Biochemist: The target is anaerobic nitrite reductase Glb1-2 from Lotus japonicus: MAENTTTIAFTEEQEALVVKSWNAMKKDSAELSFKFFSKILEIAPPAKQLFSFLRDSEVPLDQNPKLKPHAMSVFLMTCESAAQLRKEGKVTVRESNLKKLGATHFKKGVIPEHFEVTKQALLDTIKEAVPELWSLELKDAWAIAHDQLASAIIAEMKPES

The starting nanobody, numbered sequentially along its chain, is: QVQLVESGGGLVQSGDSLRLSCTASGRISDFDLMGWYRQAPGKRRELVADIYDDGETVYADSVKGRFTISRDNTKDTVYLQMNSLKPEDTAVYYCNAFDAFGADDYWGKGTQVTVSS

Predicted structure:
Amino acid sequence: MAENTTTIAFTEEQEALVVKSWNAMKKDSAELSFKFFSKILEIAPPAKQLFSFLRDSEVPLDQNPKLKPHAMSVFLMTCESAAQLRKEGKVTVRESNLKKLGATHFKKGVIPEHFEVTKQALLDTIKEAVPELWSLELKDAWAIAHDQLASAIIAEMKPES
Amino acid sequence: QVQLVESGGGLVQSGDSLRLSCTASGRISDFDLMGWYRQAPGKRRELVADIYDDGETVYADSVKGRFTISRDNTKDTVYLQMNSLKPEDTAVYYCNAFDAFGADDYWGKGTQVTVSS
Repeated sequence: MAENTTTIAFTEEQEALVVKSWNAMKKDSAELSFKFFSKILEIAPPAKQLFSFLRDSEVPLDQNPKLKPHAMSVFLMTCESAAQLRKEGKVTVRESNLKKLGATHFKKGVIPEHFEVTKQALLDTIKEAVPELWSLELKDAWAIAHDQLASAIIAEMKPES
Repeated sequence: QVQLVESGGGLVQSGDSLRLSCTASGRISDFDLMGWYRQAPGKRRELVADIYDDGETVYADSVKGRFTISRDNTKDTVYLQMNSLKPEDTAVYYCNAFDAFGADDYWGKGTQVTVSS
């Protein structure tokens, strides 16, 4: 049967590419998560204002004790979600975490268009991290995975209570 | 939403020791980072010490070797042992809990430490 409702569904080949590249990057997660977050701020400097620990701080990014754990949490969630995406063809992040993420982004004034910034930052990070694995196919696989996570978060972008 | 309550501040003389405590209304193991910050009159709030959930610590240069941060997850309490206090350590000391997932800071109301010469 032709299953054409979401032709961008994550294929077995795309899963293999994401899993292979994530496994190659995983040991460097601390460095890569910092690069990822730094690229977000390079692409969209006003995003700094969304984070109290950046807004109120004069320390360099690489010396901010809250940046690293936050960047790591976001990067790991994104990459682990991508690596598990094919299991159900959907995001596997817990519903309660998605609701918290959605509410937080809504409260901070994030709009859906901002996730294009995180997508570009992610793709640039992966390209630099594993250039030997980089291809149009790898780029497309990660973009799909990112967009499905972003869509799940966007669906929860509403006031708490 | 967690509430943080500091205690142990006071007036002491140069060279004395104090131990600050910060008790959370919820589990401190739910936070990636717990810490102590301080703010002297006319100055910005600055980091004193942080402790990660894995036990790794970070200290401001001005307090290294004199201050020790620790945590007790069974009591949901974070401590700051302050030895060899100096007048320059005079400030309001604030407890901080950081949830890295949501990038959320939680702050106590602070406790005054005054070190006379």

Structural biologist: All structures and changes in binding here are computed rather than measured.

Biochemist: In the binder's CDR3 loop, Asn96 hydrogen-bonds to target Lys66, and Phe98 rests against target Phe53, Lys66, Pro69 and His70. What does N96Y/F98E do to binding?

Structural biologist: It weakens predicted binding, so the starting design remains the reference. No reliable pose emerges, leaving the cause unclear.

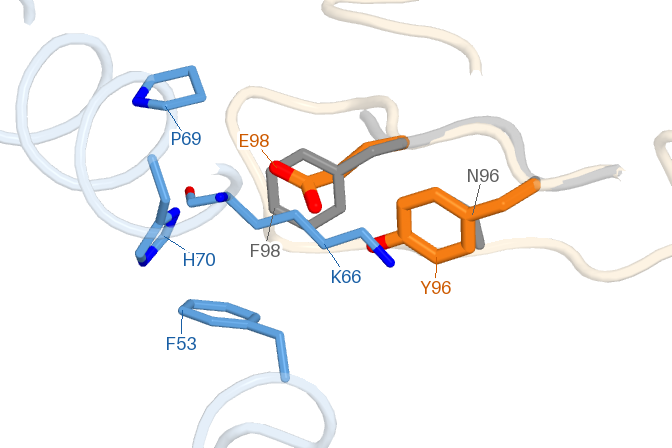
N96Y/F98E overlaid on the earlier pose, with old side chains gray, new ones orange, and target Phe53, Lys66, Pro69 and His70 blue. In every panel, a dashed line is a polar contact in that particular model; the discussion ignores those that don't recur across predictions.

Biochemist: Binder Leu33, in CDR1, touches target Pro65 and Lys66; Phe101, in CDR3, touches target Met77, Asn97, Lys100 and Leu101. Does L33Y/F101L make a better or worse binder?

Structural biologist: A worse one, by prediction. Its placement is uncertain, and this trial cannot separate the swaps.

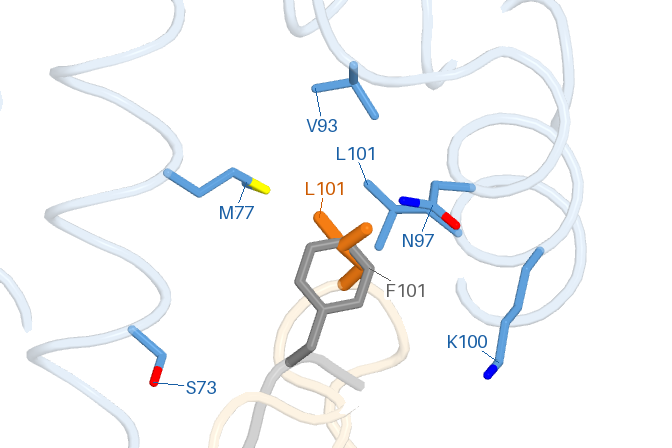
F101L with target Met77, Asn97, Lys100 and Leu101.

Biochemist: Tyr52, in CDR2, hydrogen-bonds to target Pro65's backbone and touches Pro69. Is Y52I/N96Q, which also alters Lys66's partner, likely to be stickier?

Structural biologist: No, it is predicted to be less sticky. Either hydrogen bond might suffer, but there is no dependable pose to inspect.

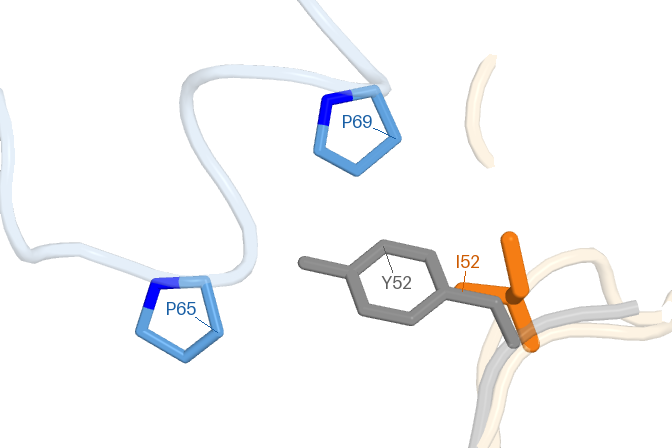
Y52I overlaid on the earlier pose, with target Pro65 and Pro69.

Biochemist: Asp105, in CDR3, hydrogen-bonds to target Ser52 and salt-bridges Lys66. With Y52A/D105A, also removing the ring beside target Pro69, does the binder hold differently?

Structural biologist: Yes, it loses much of its modelled hold and cannot be placed confidently. Alanine presumably replaces neither polar side chain well.

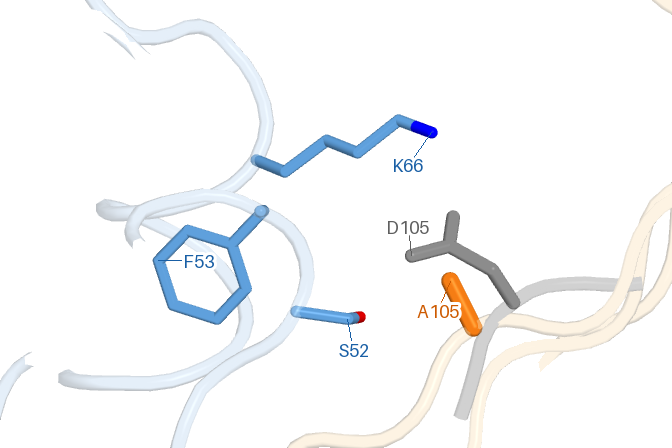
D105A with target Ser52, Phe53 and Lys66.

Biochemist: What does F101L alone do, replacing the ring against target Met77?

Structural biologist: It strengthens predicted binding and becomes the reference. Leucine keeps target Met77, adds Ser73 and Val74, and hydrogen-bonds through its backbone to His70. A branched chain seems to fit these helices better, which implicates L33Y in the earlier pair.

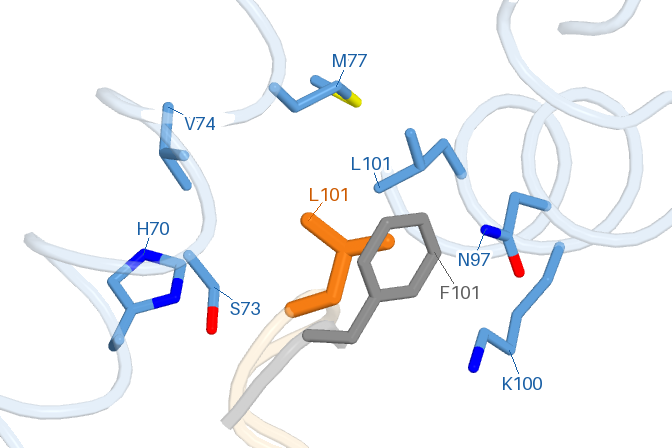
F101L with target His70, Ser73, Val74 and Met77.

Biochemist: Asp99, in CDR3, salt-bridges target Lys100. Is D99S/L101K, also replacing that leucine, better or worse?

Structural biologist: Far worse in the predictions, with no trustworthy pose. Losing a charge pair and putting lysine into a greasy patch could both hurt.

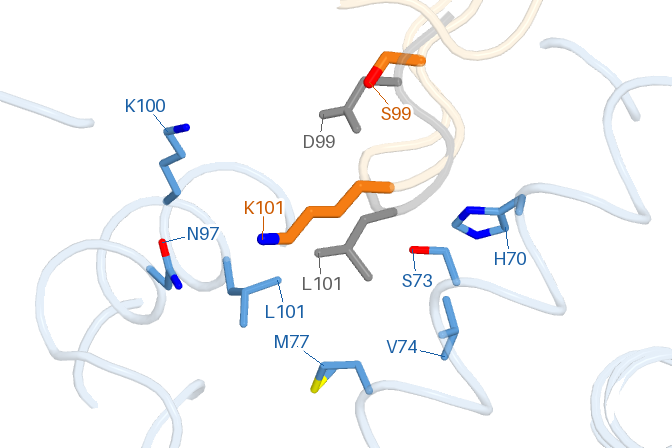
D99S/L101K with target Val74, Met77 and Lys100.

Biochemist: Binder Leu33 now only grazes target Pro65 and Lys66, while binder Leu101 covers that patch. Is L33Y/L101N likely stickier?

Structural biologist: No, it is expected to be far less sticky. The pose is unresolved; bulk at 33 and polarity at 101 are both suspects.

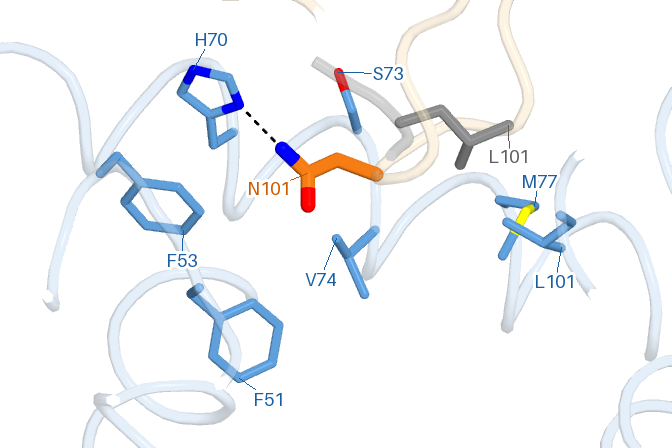
L101N with target His70, Val74 and Met77.

Biochemist: Binder Asn96 and Phe98 still meet target Lys66, and the ring also touches target Phe53. Does N96D/F98Y change the hold?

Structural biologist: Yes, the modelled hold improves, and both swaps join the reference. Asp96 salt-bridges target Lys66, while Tyr98 keeps the packing and hydrogen-bonds to that lysine's backbone. Either or both could be responsible.

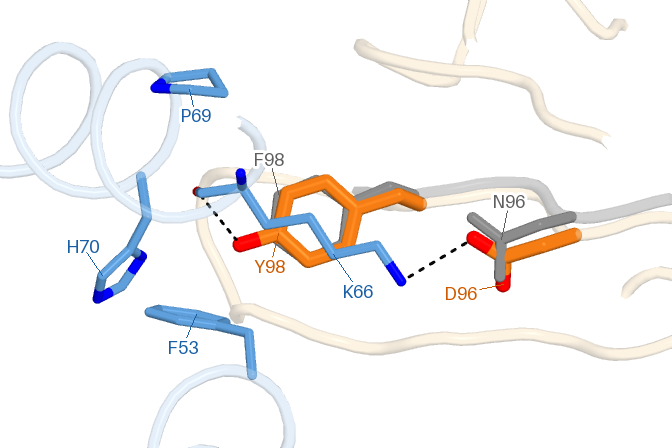
N96D/F98Y with target Phe53 and Lys66.

Biochemist: Asp50, in CDR2, hardly reaches target Pro65. What does D50I do?

Structural biologist: It strengthens computed binding and is carried forward. Isoleucine settles against the proline, whose nonpolar ring probably prefers hydrocarbon to a charge.

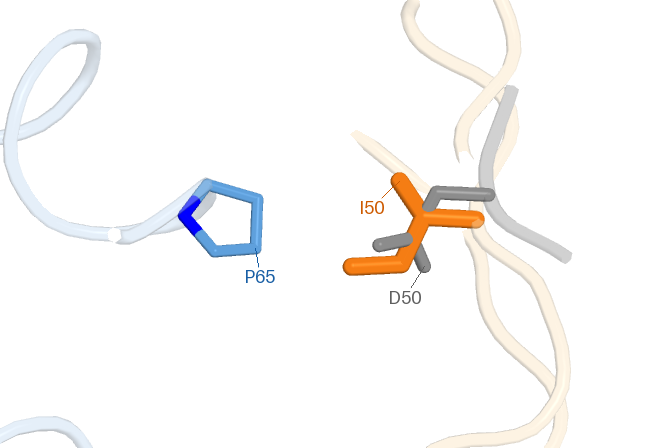
D50I with target Pro65.

Biochemist: Ala103, in CDR3, touches target Phe51 and His70. Is A103W better or worse?

Structural biologist: Far worse, as modelled. Tryptophan additionally reaches target Leu50, Thr104, His105, Lys108 and Val110, but binder Tyr98 and framework Tyr37 lose their hydrogen bonds to target Lys66. Accommodating the ring here may disturb that anchor.

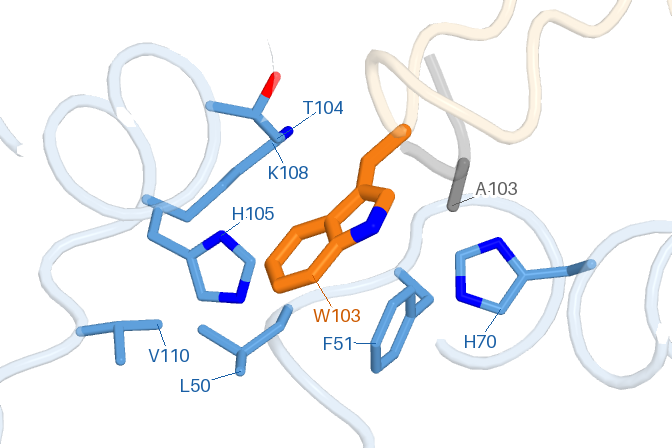
A103W with target Phe51, His70, His105 and Lys108.

Biochemist: Binder Tyr98 bonds to target Lys66, and binder Ala103 sits against target Phe51. Is Y98F/A103P likely stickier?

Structural biologist: No, predicted binding falls sharply. Phe98 still packs but lacks the hydroxyl, and Pro103 only skims the target. Binder Tyr37 and Leu101 also lose hydrogen bonds, suggesting wider disruption.

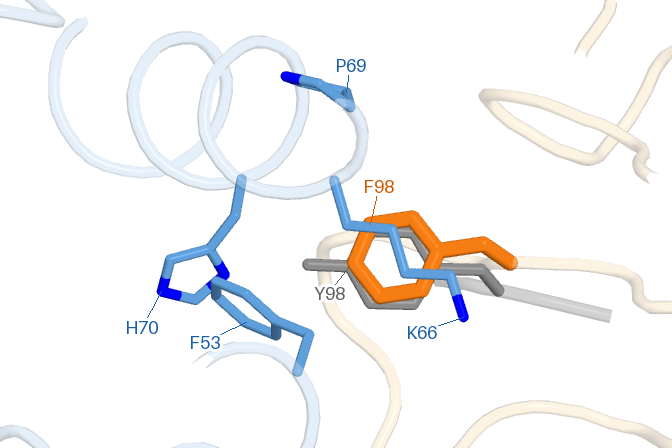
Y98F with target Phe53, Lys66 and Pro69.

Biochemist: At those same contacts, does Y98D/A103T hold differently?

Structural biologist: Yes, its computed hold is much poorer. Asp98 salt-bridges target Lys66 and Thr103 meets target Ser52 and Lys108, but the pose shifts, parting binder Ile50 from target Pro65. The new contacts apparently cannot repay the lost packing.

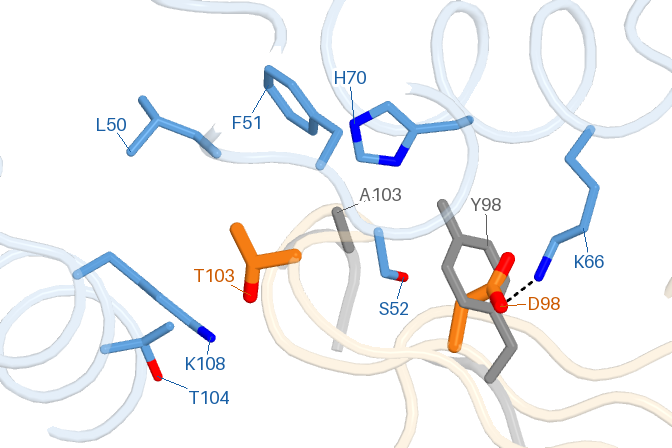
Y98D/A103T with target Ser52, Lys66 and Lys108.

Biochemist: Binder Leu101 lies against target Ser73, Val74 and Met77. What does reverting it with L101F do?

Structural biologist: It weakens predicted binding. The ring keeps target Met77 but loses Ser73, Val74 and the His70 hydrogen bond, again suggesting leucine fits better.

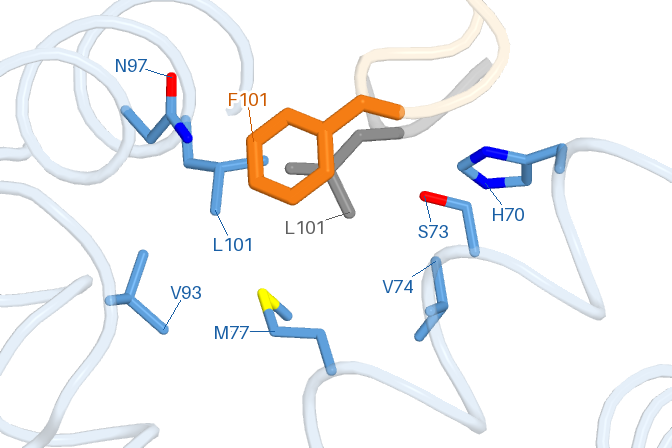
L101F with target His70, Ser73, Val74 and Met77.

Biochemist: In CDR3, Gly102's backbone hydrogen-bonds to target Lys108, beside Ala103's contact with target Phe51. Is G102E/A103Q better or worse?

Structural biologist: Much worse, by prediction. Glu102 hydrogen-bonds to target Thr104, and Gln103 to the target backbone at Leu50 and Ser52. However, binder Leu101 loses target His70 and Met77, and binder Tyr37 loses its hydrogen bond, perhaps outweighing the gains.

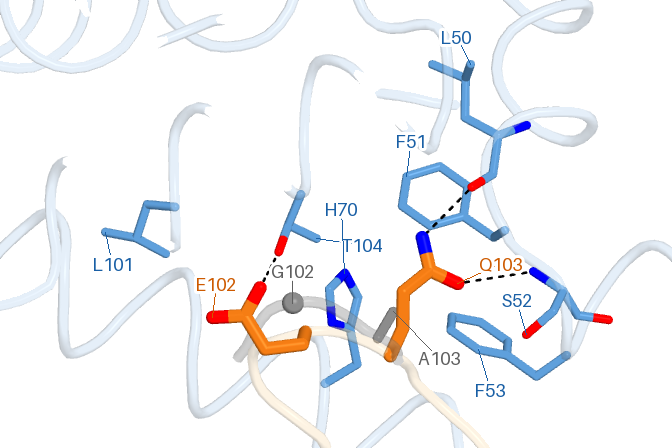
G102E/A103Q with target Leu50, Ser52 and Thr104.

Biochemist: Is I50R/L101F, replacing the side chains against target Pro65 and Val74, likely stickier?

Structural biologist: No, it is modelled as far less sticky. Arg50 still touches target Pro65, but binder Tyr37, Tyr52 and Asp105 lose hydrogen bonds. Since L101F alone costs less, arginine probably adds harm.

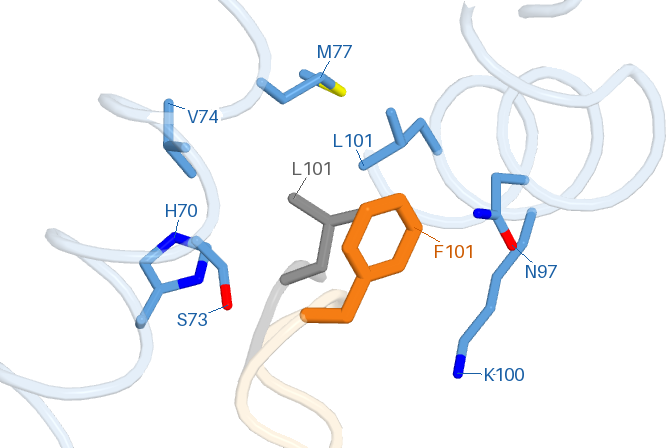
L101F with target Val74, Met77 and Asn97.

Biochemist: Asp104, in CDR3, touches and hydrogen-bonds to target Thr104. Does D104E change the hold?

Structural biologist: Not really; the prediction is about the same, and the reference keeps aspartate. Glutamate retains those contacts and salt-bridges target Lys107, a pairing perhaps too exposed to water to matter.

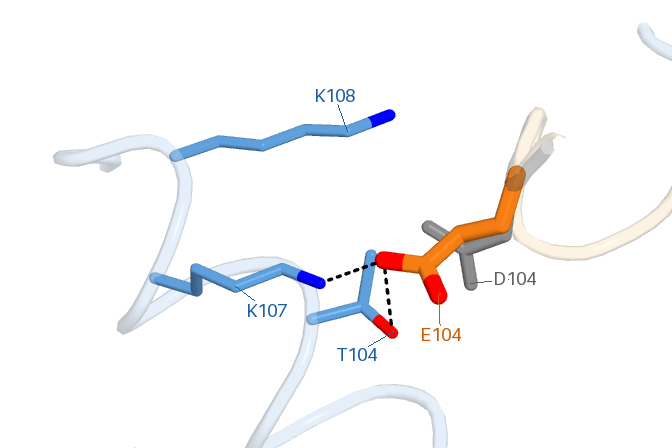
D104E with target Thr104, Lys107 and Lys108.

Biochemist: Binder Gly102 meets target Lys108, and binder Ala103 meets target Phe51 and His70. What does G102L/A103W do?

Structural biologist: It strengthens predicted binding and becomes the reference. Leu102 lies against target Lys100, Leu101 and Thr104. Trp103 nestles among target Phe51, Phe53, His70, His105, Lys108 and Val110, hydrogen-bonding to Leu50's backbone. Binder Leu101 and Asp105 lose hydrogen bonds, but those to target Lys66 survive. Leucine may help seat the tryptophan, though it is never tried alone.

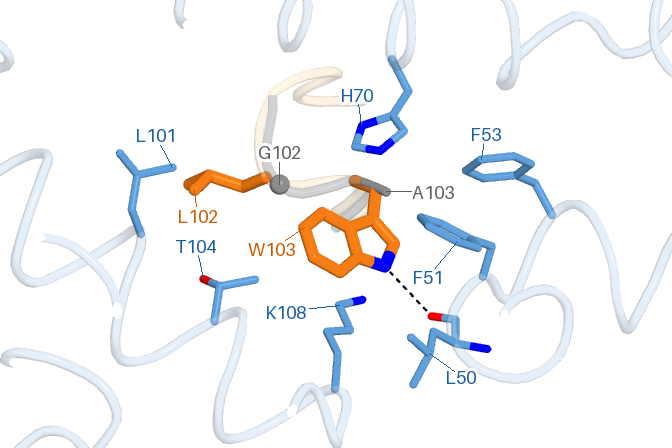
G102L/A103W with target Leu50, Phe51, Phe53, His70 and Thr104.

Biochemist: Which design is best overall?

Structural biologist: The one carrying D50I/N96D/F98Y/F101L/G102L/A103W, predicted to bind far better than the start: QVQLVESGGGLVQSGDSLRLSCTASGRISDFDLMGWYRQAPGKRRELVAIIYDDGETVYADSVKGRFTISRDNTKDTVYLQMNSLKPEDTAVYYCDAYDALLWDDYWGKGTQVTVSS

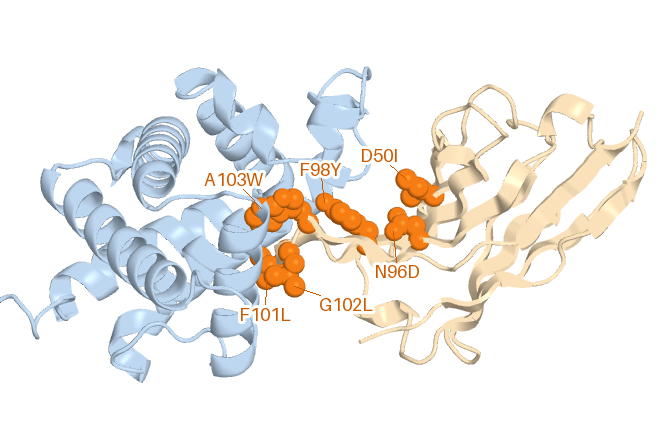
The final complex, with the target pale blue, the binder pale orange and side chains changed from the start as orange spheres.

Biochemist: What does this target want from a binder?

Structural biologist: The predictions favor surrounding target Lys66 with acids at binder positions 96 and 105 and tyrosines at 37 and 98. They favor branched nonpolar chains at 50, against target Pro65, and at 101, against target Val74 and Met77, plus tryptophan at 103 when leucine occupies 102. The best design also retains binder Tyr52 beside target Pro69, and an acid at 104, where either length serves.

They disfavor phenylalanine at 101, tryptophan at 103 beside glycine, and probably tyrosine at 33 and arginine at 50. Polar residues at 101 also look risky, though they appear only in paired swaps. Above all, the predictions discourage gaining contacts at the expense of the hydrogen bonds around target Lys66.